# Designing a minibinder against a Roseobacteraceae MXAN-0049 domain protein

The target is an immunity MXAN-0049 domain-containing protein from Roseobacteraceae, or possibly one domain of it.

Target sequence: MVFHIVGGKWDESVDVNDQHSWIEVLEGDHQNIRLIDATQDDGILITKKGWTVGRPMQSEGMPTKVIRKGVGFKLKPLLDVEAFYGQFLVNDKFKDIVEKLEPGVHQFFPMELYVGDEFQRTDYFFNICNRLDTMDREQSFPINARGFYRPQEGEPHRLVFSTAKIGNHHAWRDKCVPGGAAYISNELARRLQDVGITGVGYNARDEL

Starting minibinder, 77 residues: MKYGFKDEESVDRQIRLFIQNEMGQFLDVLRRIKVLVKRINSGEASEEEIEYYEFLVSIIANQVEFDGNEEALKVMQ

Co-folded model of the target and the binder:
Amino acid sequence: MVFHIVGGKWDESVDVNDQHSWIEVLEGDHQNIRLIDATQDDGILITKKGWTVGRPMQSEGMPTKVIRKGVGFKLKPLLDVEAFYGQFLVNDKFKDIVEKLEPGVHQFFPMELYVGDEFQRTDYFFNICNRLDTMDREQSFPINARGFYRPQEGEPHRLVFSTAKIGNHHAWRDKCVPGGAAYISNELARRLQDVGITGVGYNARDEL
Amino acid sequence: MKYGFKDEESVDRQIRLFIQNEMGQFLDVLRRIKVLVKRINSGEASEEEIEYYEFLVSIIANQVEFDGNEEALKVMQ
């Protein structure tokens, strides 16, 4: 079992439509969040602003302060994993689990999180640094002429991951599945759930 | 660039396309866009909210253009 994960998901009884809050850079420029290497993969477009490609980012110019804003914001507890511009802002508890499984592979850029004028905690901008080809091409459809999984609106589709191609990796981006999804192994998902990590939505994907 | 969403229904369609296309981690951005487009269309949005809306749309547009997703691009043209 593979999981596509999303951040900032509030579990149980919470109507996410009642939360009008978001996290953004407090000072500085999010455009300074850049890849070190933006060389193309056999015609796959990669730019220095490609945050979802599974490549290392440079620490120079990386923002260091973020703020939780919103209209009608309530004083709800912060999640272990918050959404940050479609990416992940994670705490020490989440980071320690990932680092135990894949030590030194991924990047965690420290960011001071504020609510209003008040410092809350230091979290980390989590950048997945495994760029893999893990799709089962015999079971997945549709696949276009370039080898990309490309579902069409209203048409049948199936995405299946290969256990053999995943190997011992635990967090990755797939270079043949556009969209920038973050994937994790069954073992990482299990460890996160066993500890009770908050803010992660788990969307199962087939693995054969 | 001249990208935007006509109404809440067009954002809902984009949400469905994003789920289908493995773009689920951007759903939070789309949900914020949905709130803002409603306020813009009712005339209640401030200048700061309009600027923030344009910023969030640019995040979505950049990802859609990067992925080469023509269906998703058309929703916001």
């Amino acid at each position: 079992m593979v999981f596509h994960i999303v951040g900032g998901k509030w579990d149980e009884s919470v109507d996410v439509n009642d939360q009008h809050s978001w996290i953004e850079v407090l000072e500085g420029d999010h455009q300074n969040i850049r890849l070190i290497d933006a060389t193309q993969d056999d015609g796959i477009l990669i730019t220095k602003k490609g945050w979802t490609v599974g490549r290392p980012m440079q620490s120079e110019g990386m923002p260091t302060k973020v703020i939780r804003k919103g209209v009608g914001f309530k004083l709800k507890p912060l999640l272990d994993v918050e959404a940050f511009y479609g990416q992940f802002l994670v705490n020490d508890k989440f980071k320690d689990i990932v680092e135990k499984l894949e030590p030194g592979v991924h990047q965690f850029f420290p960011m001071e999180l504020y609510v209003g004028d008040e410092f809350q905690r230091t979290d980390y901008f989590f950048n997945i640094c495994n760029r893999l080809d893990t799709m089962d091409r015999e079971q997945s459809f549709p696949i276009n002429a370039r080898g990309f999984y490309r579902p069409q609106e209203g048409e049948p589709h199936r995405l299946v991951f290969s256990t053999a191609k995943i190997g011992n990796h635990h967090a990755w981006r797939d270079k043949c599945v556009p969209g920038g999804a973050a994937y994790i192994s069954n073992e990482l998902a299990r460890r996160l759930q066993d500890v009770g990590i908050t803010g992660v939505g788990y969307n199962a994907r087939d693995e054969l | 660039m001249k990208y935007g969403f006509k109404d809440e229904e067009s954002v809902d369609r984009q949400i469905r396309l994003f789920i289908q296309n493995e773009m689920g981690q951007f759903l939070d951005v789309l949900r914020r866009i949905k709130v803002l487009v409603k306020r813009i269309n009712s005339g209640e949005a401030s200048e700061e909210e309009i600027e923030y809306y344009e910023f969030l749309v640019s995040i979505i547009a950049n990802q859609v253009e990067f992925d080469g997703n023509e269906e998703a691009l058309k929703v916001m043209q």

The site spans strands and loops of the target. It includes the aromatic residues His20, Trp22 and Tyr85, a loop running from Tyr149 to Leu159, a glycine-rich loop from Pro178 to Ala181, and the strand residues Tyr183 and Arg205.

All structures and binding effects here come from computation, not measurement. Each design mutates the current lead, the best binder up to that point.

## Helix 4 and the loop before it

Predicted affinity following E71M turns out about the same. The binder's Glu71 lies against target Gln152 and Glu153 and hydrogen bonds to the Glu153 backbone, whereas methionine only grazes target Arg150. Relief from the like charge of Glu153 may offset the lost contacts. The starting design stays the current lead.

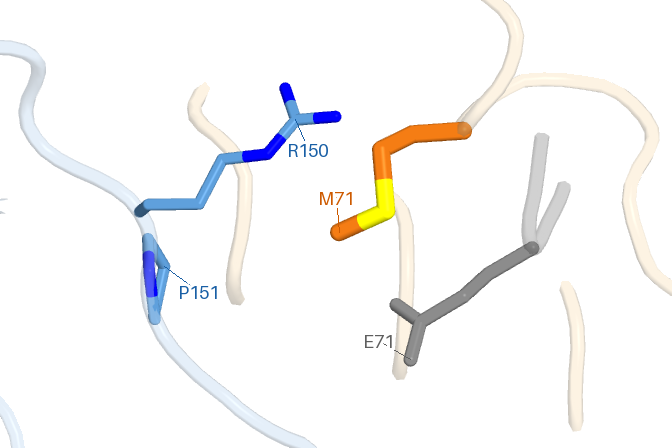
E71M near target Arg150 and Pro151, with the old binder laid onto the new pose, the old side chain gray, the new one orange and target residues blue. Each close-up shows one of several predicted models, with close polar atoms joined by dashes; the text counts only contacts that most of the models share.

Given N69D, expected binding is essentially unaltered. The binder's Asn69 only brushes target Arg150, and aspartate finds no steady partner. The pose shifts, but this side chain apparently has little to lose.

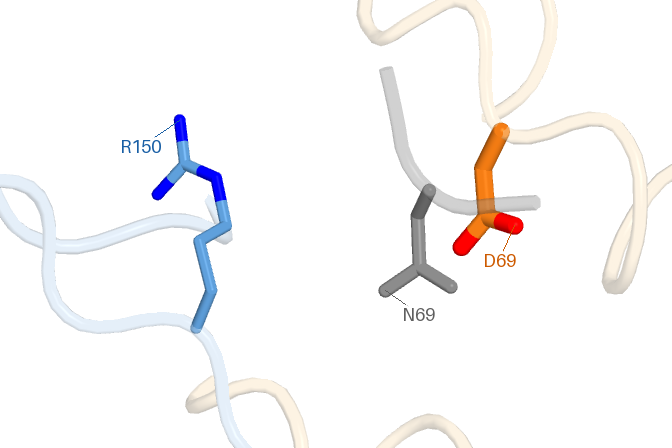
N69D beside target Arg150.

For G68E, predicted binding to the target is lower. The binder's Gly68 lightly touches target Arg150, while glutamate, in a shifted pose, skims target Ile44, Leu45 and Ile46. Glycine allows backbone shapes that other residues find costly, so a side chain may strain this loop.

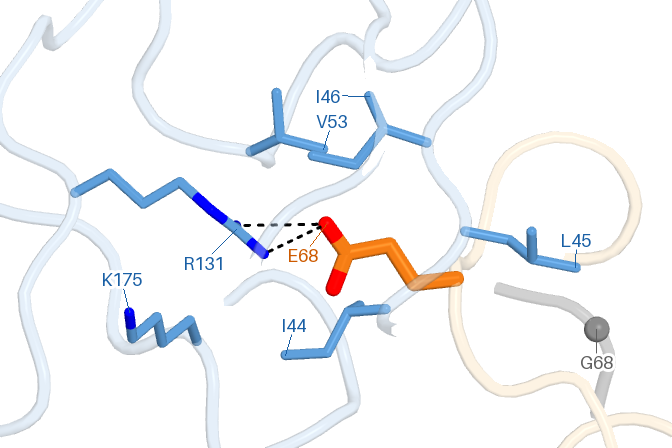
G68E with target Ile44, Leu45, Ile46 and Val53, the old binder laid onto the new pose.

## Helices 1 and 2 and their connecting loop

The E22W/R32E variant looks, by prediction, like a far worse binder than the current lead. Originally, the binder's loop residue Glu22 forms a salt bridge with target Arg205 and hydrogen bonds to target Tyr183. On helix 2, binder Arg32 bonds to the backbone of target Ser21 and rests on target Trp22. The variant cannot be placed reliably, so its contacts are unknown, and this design alone cannot divide the blame.

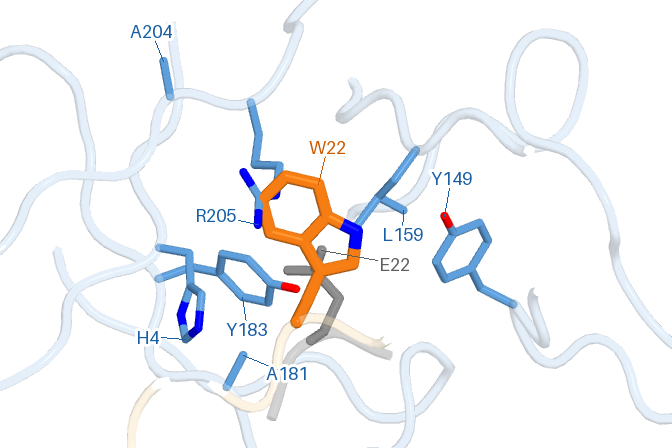
E22W laid onto the earlier design's pose, with target Leu159, Ala181, Tyr183 and Arg205.

Consider Q20M/V35S. Relative to the current lead, computed affinity is neither raised nor lowered. On binder helix 1, Gln20 lies against target Pro151 and His157, and methionine keeps Pro151 while trading His157 for Gln152 and Glu153. On helix 2, serine gives up the contact that Val35 makes with target His20. The effects may be small, or they may cancel.

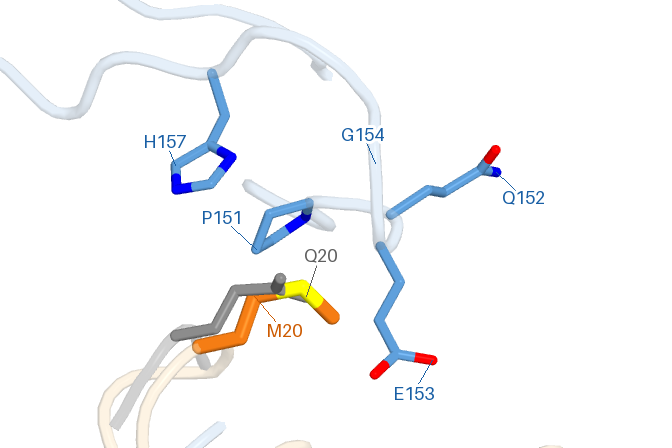
Q20M with target Pro151, Gln152, Glu153 and His157.

The E22M variant shows greatly reduced predicted binding. Methionine cannot reproduce the glutamate's bonds to target Arg205 and Tyr183, and it settles against target Tyr149, Pro151 and Pro178. The pose shifts, and binder Arg13 loses its salt bridge to target Glu153. With position 22 changed alone, the likely reading is that its carboxylate anchors the binder.

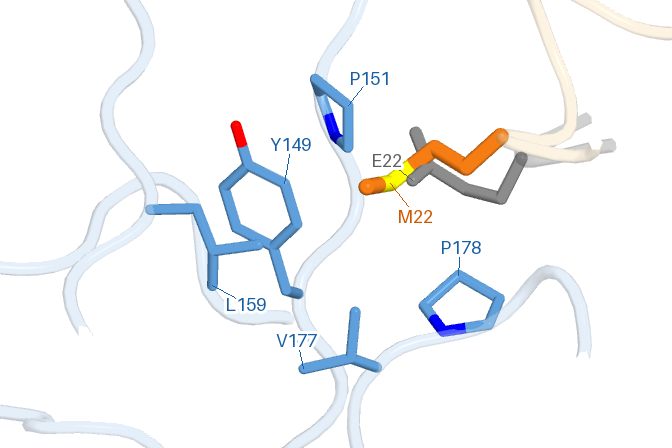
E22M with target Tyr149, Pro151 and Pro178, the old binder laid onto the new pose.

Modelled affinity following F26L turns out about unchanged. On binder helix 2, Phe26 contacts target Thr52 and Gly86, while the smaller leucine hardly reaches Gly86. That packing seems dispensable, perhaps helped by new contacts from binder Gln25 to target Val6 and Gly179.

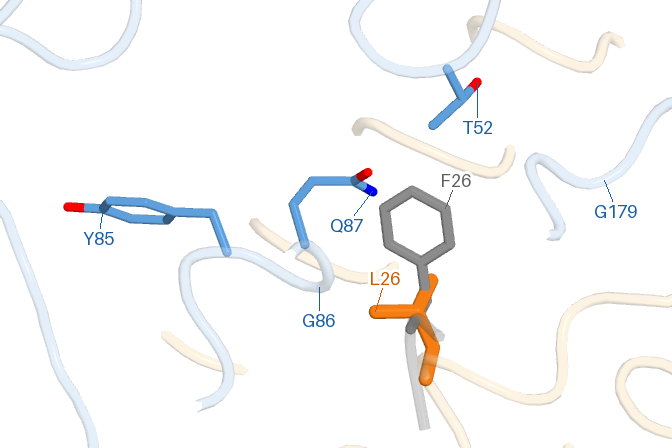
F26L with target Thr52, Tyr85 and Gly86.

Given R32W, binding is expected to stay much the same. Tryptophan leans on target His20, replacing the arginine's contacts with target Ser21 and Trp22. Aromatic packing may be a fair exchange for them.

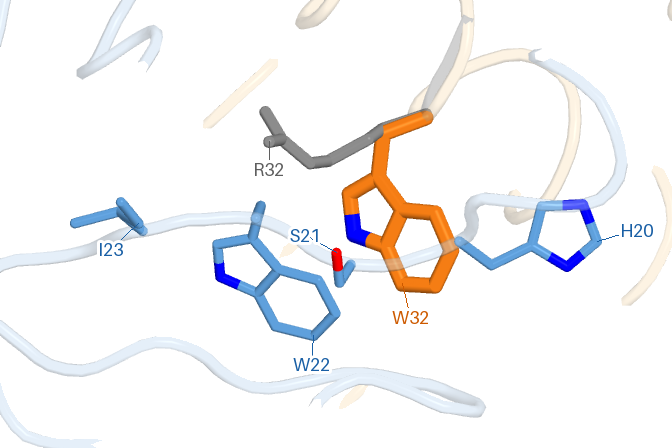
R32W with target His20, Ser21 and Trp22.

For L17Y, computed binding is lower. On binder helix 1, Leu17 rests on target Glu153, but tyrosine makes no lasting contact. The salt bridge to Glu153 also passes from binder Arg13 to Arg16, suggesting that the bulkier ring disturbs how this helix meets the target.

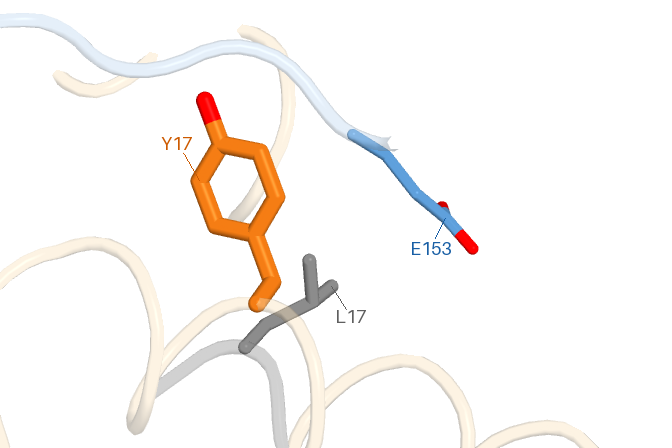
L17Y beside target Glu153.

The R32K variant is predicted to be neither a better nor a worse binder than the current lead. Lysine keeps the positive charge and the hydrogen bond to the backbone of target Ser21, but loses the packing against target Trp22. Together with R32W, this suggests that arginine is not required here.

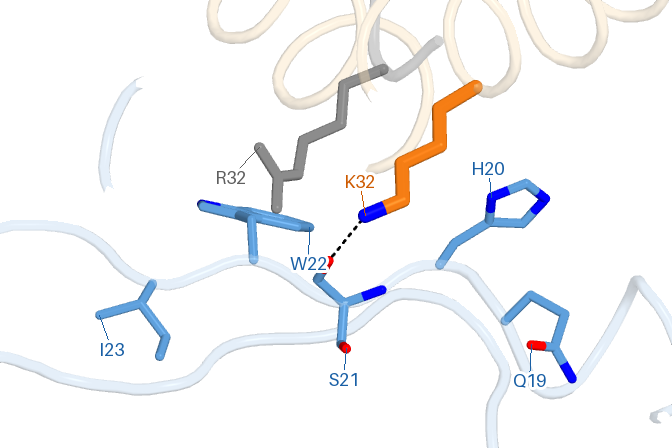
R32K with target His20, Ser21 and Trp22.

Consider Q20S/E22D. Relative to the current lead, still the starting design, predicted affinity is raised. Binder Asp22 keeps the salt bridge to target Arg205 and the hydrogen bond to target Tyr183, and now nestles against both. Binder Ser20 stays on target His157 and gives up packing with Pro151, while its backbone bonds to target Tyr149. Between them, binder Asn21 gains a hydrogen bond to the Pro151 backbone.

Shorter side chains may let this segment sit closer, though neither mutation is tested alone. Both carry forward in the new current lead.

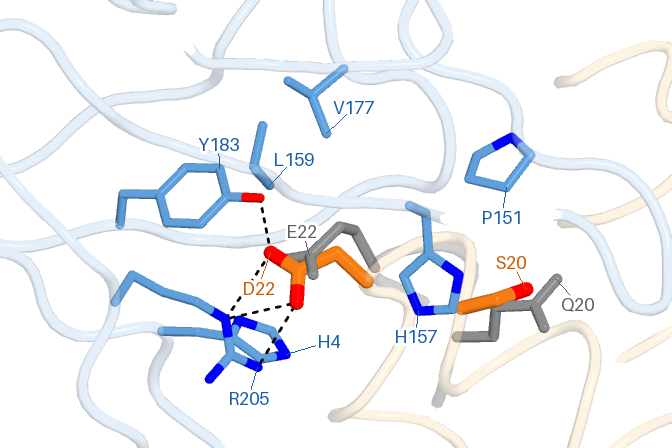
Q20S/E22D with target Pro151, His157, Leu159, Tyr183 and Arg205.

## Contacts with the target's loops

The D67N variant shows reduced binding in the prediction. On binder helix 3, Asp67 touches target Gly179 and hydrogen bonds to its backbone. Asparagine keeps the main-chain bond to target Arg150 but exchanges Gly179 for a bond to the backbone of target Pro178. Since size barely changes, the carboxylate probably suits this loop better than an amide does.

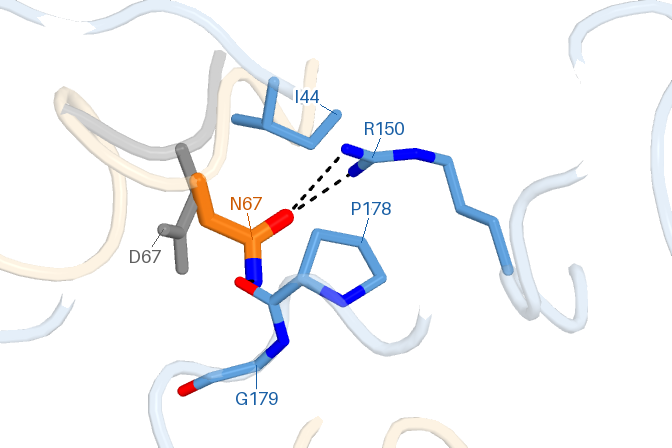
D67N with target Arg150, Pro178 and Gly179.

Predicted affinity following F26Y turns out higher. Both rings lie against target Gly86, where the absence of a side chain lets a flat group approach the backbone. The added hydroxyl shows no hydrogen bond to the target, so the contacts do not explain the gain. F26Y joins Q20S/E22D in the current lead.

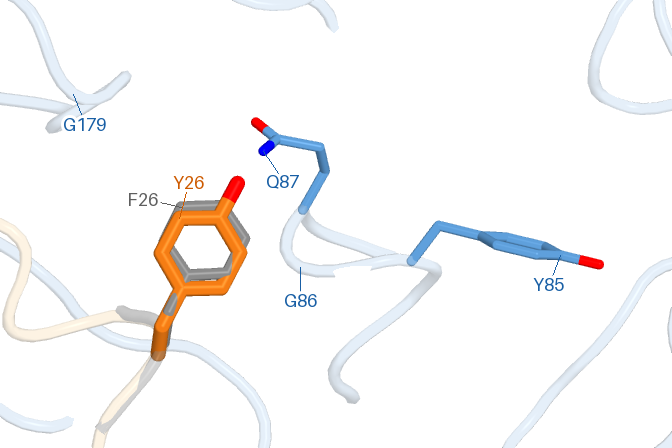
F26Y with target Tyr85, Gly86 and Gln87.

Given S20Q/V29T, expected binding is about the same. The binder's restored Gln20 bonds to the backbones of target Pro151 and Glu153, replacing serine's contacts with Tyr149 and His157. On binder helix 2, Thr29 grazes target Tyr85 and Gly86, where valine has no steady contact in the current lead. The pose shifts, and binder Asp22 loses some packing. Serine may therefore not be essential, although V29T clouds the comparison. Neither mutation is kept.

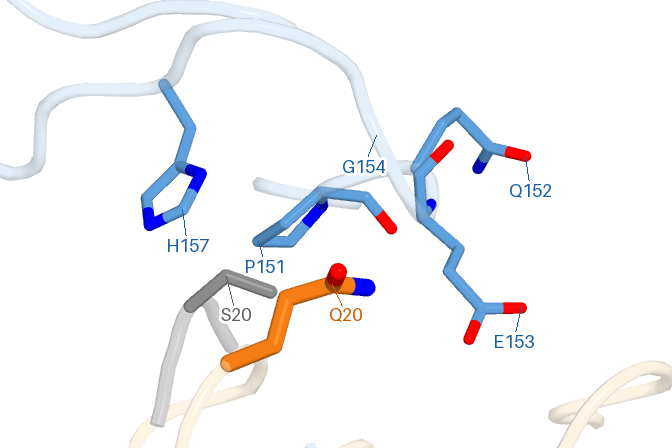
S20Q with target Pro151, Glu153 and His157.

## Helix 3 and its neighbors

For G68D, modelled binding is far lower. In the current lead, the backbone of Gly68 hydrogen bonds to target Arg150, and aspartate leaves only a glancing contact, with no salt bridge. As with G68E, the loop may need glycine's small size or flexibility. Both replacements are acidic, however, so charge could also contribute.

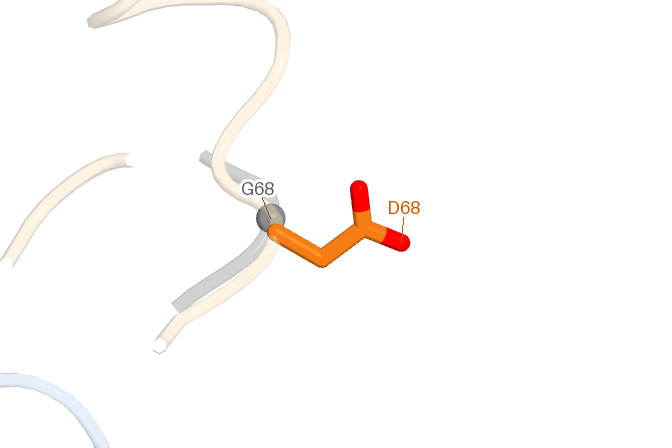
G68D, with no target residue near enough to be drawn.

The F55Y variant looks, in the computation, like a worse binder than the current lead. The binder's Phe55 sits among target Trp22, Glu24 and Tyr85. Tyrosine keeps the aromatic partners and bonds to the backbone of target Ile23, but loses Glu24, while binder Tyr26 comes off target Gly86. The new bond may not repay the cost of taking a hydroxyl out of water and adjusting the packing.

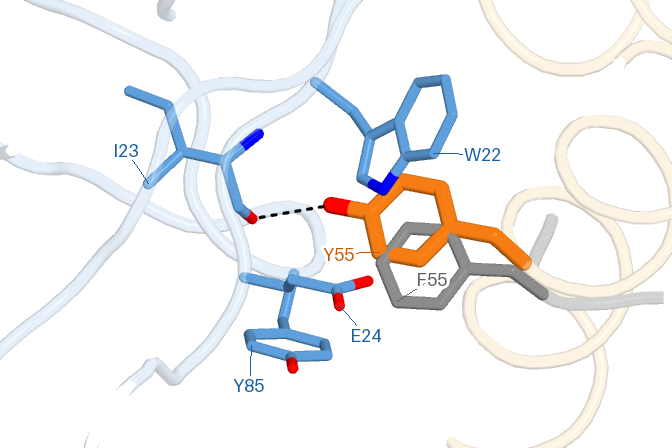
F55Y with target Trp22, Ile23, Glu24 and Tyr85.

Consider N21I/D67Y. Relative to the current lead, predicted affinity is sharply lowered. Binder Ile21 loses the asparagine's hydrogen bond to the backbone of target Pro151 and only brushes Pro151 and Pro178. Binder Tyr67 bonds to target Thr52 and Gly180, but gives up the aspartate's bonds to target Arg150 and Gly179. The new contacts apparently cannot replace the old polar network, though either mutation could be responsible.

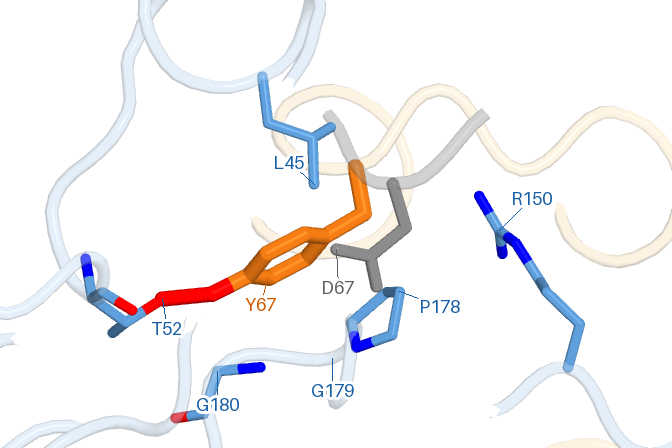
D67Y with target Thr52, Arg150, Gly179 and Gly180.

## The whole interface

The best design overall is Q20S/E22D/F26Y. It is predicted to bind far better than the starting design, and its interface is modelled with confidence.

Final sequence: MKYGFKDEESVDRQIRLFISNDMGQYLDVLRRIKVLVKRINSGEASEEEIEYYEFLVSIIANQVEFDGNEEALKVMQ

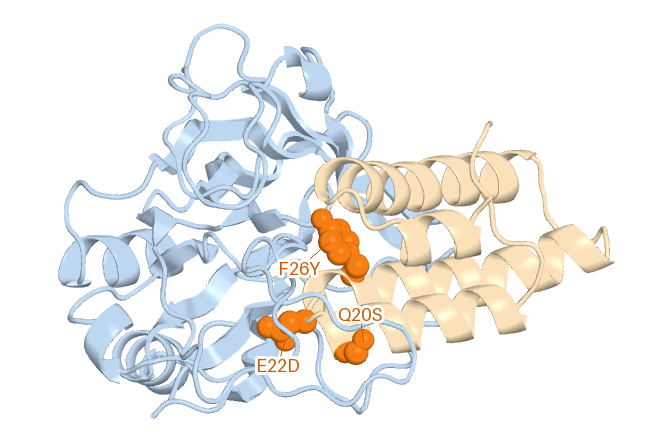
The final complex, with the target pale blue, the binder pale orange and side chains that differ from the start as orange spheres.

The predictions favor an acid at binder position 22, facing target Arg205 and Tyr183, with the best result from aspartate alongside Ser20. They also favor Asp67 and Gly68 on the binder, which hydrogen bond to the target loops carrying Gly179 and Arg150. Binder Asn21 appears to support this network, although it is never changed alone.

For packing, the predictions favor binder Leu17 against target Glu153, binder Tyr26 against target Gly86, and binder Phe55 against target Trp22 and Tyr85. Binder positions 32, 69 and 71 tolerate the single mutations tried, and positions 20, 29 and 35 tolerate the paired ones.

The changes to avoid, according to the predictions, are a hydrophobic residue in place of the acid at 22, loss of the carboxylate at 67, an acid in place of glycine at 68, and tyrosine at 17 or 55.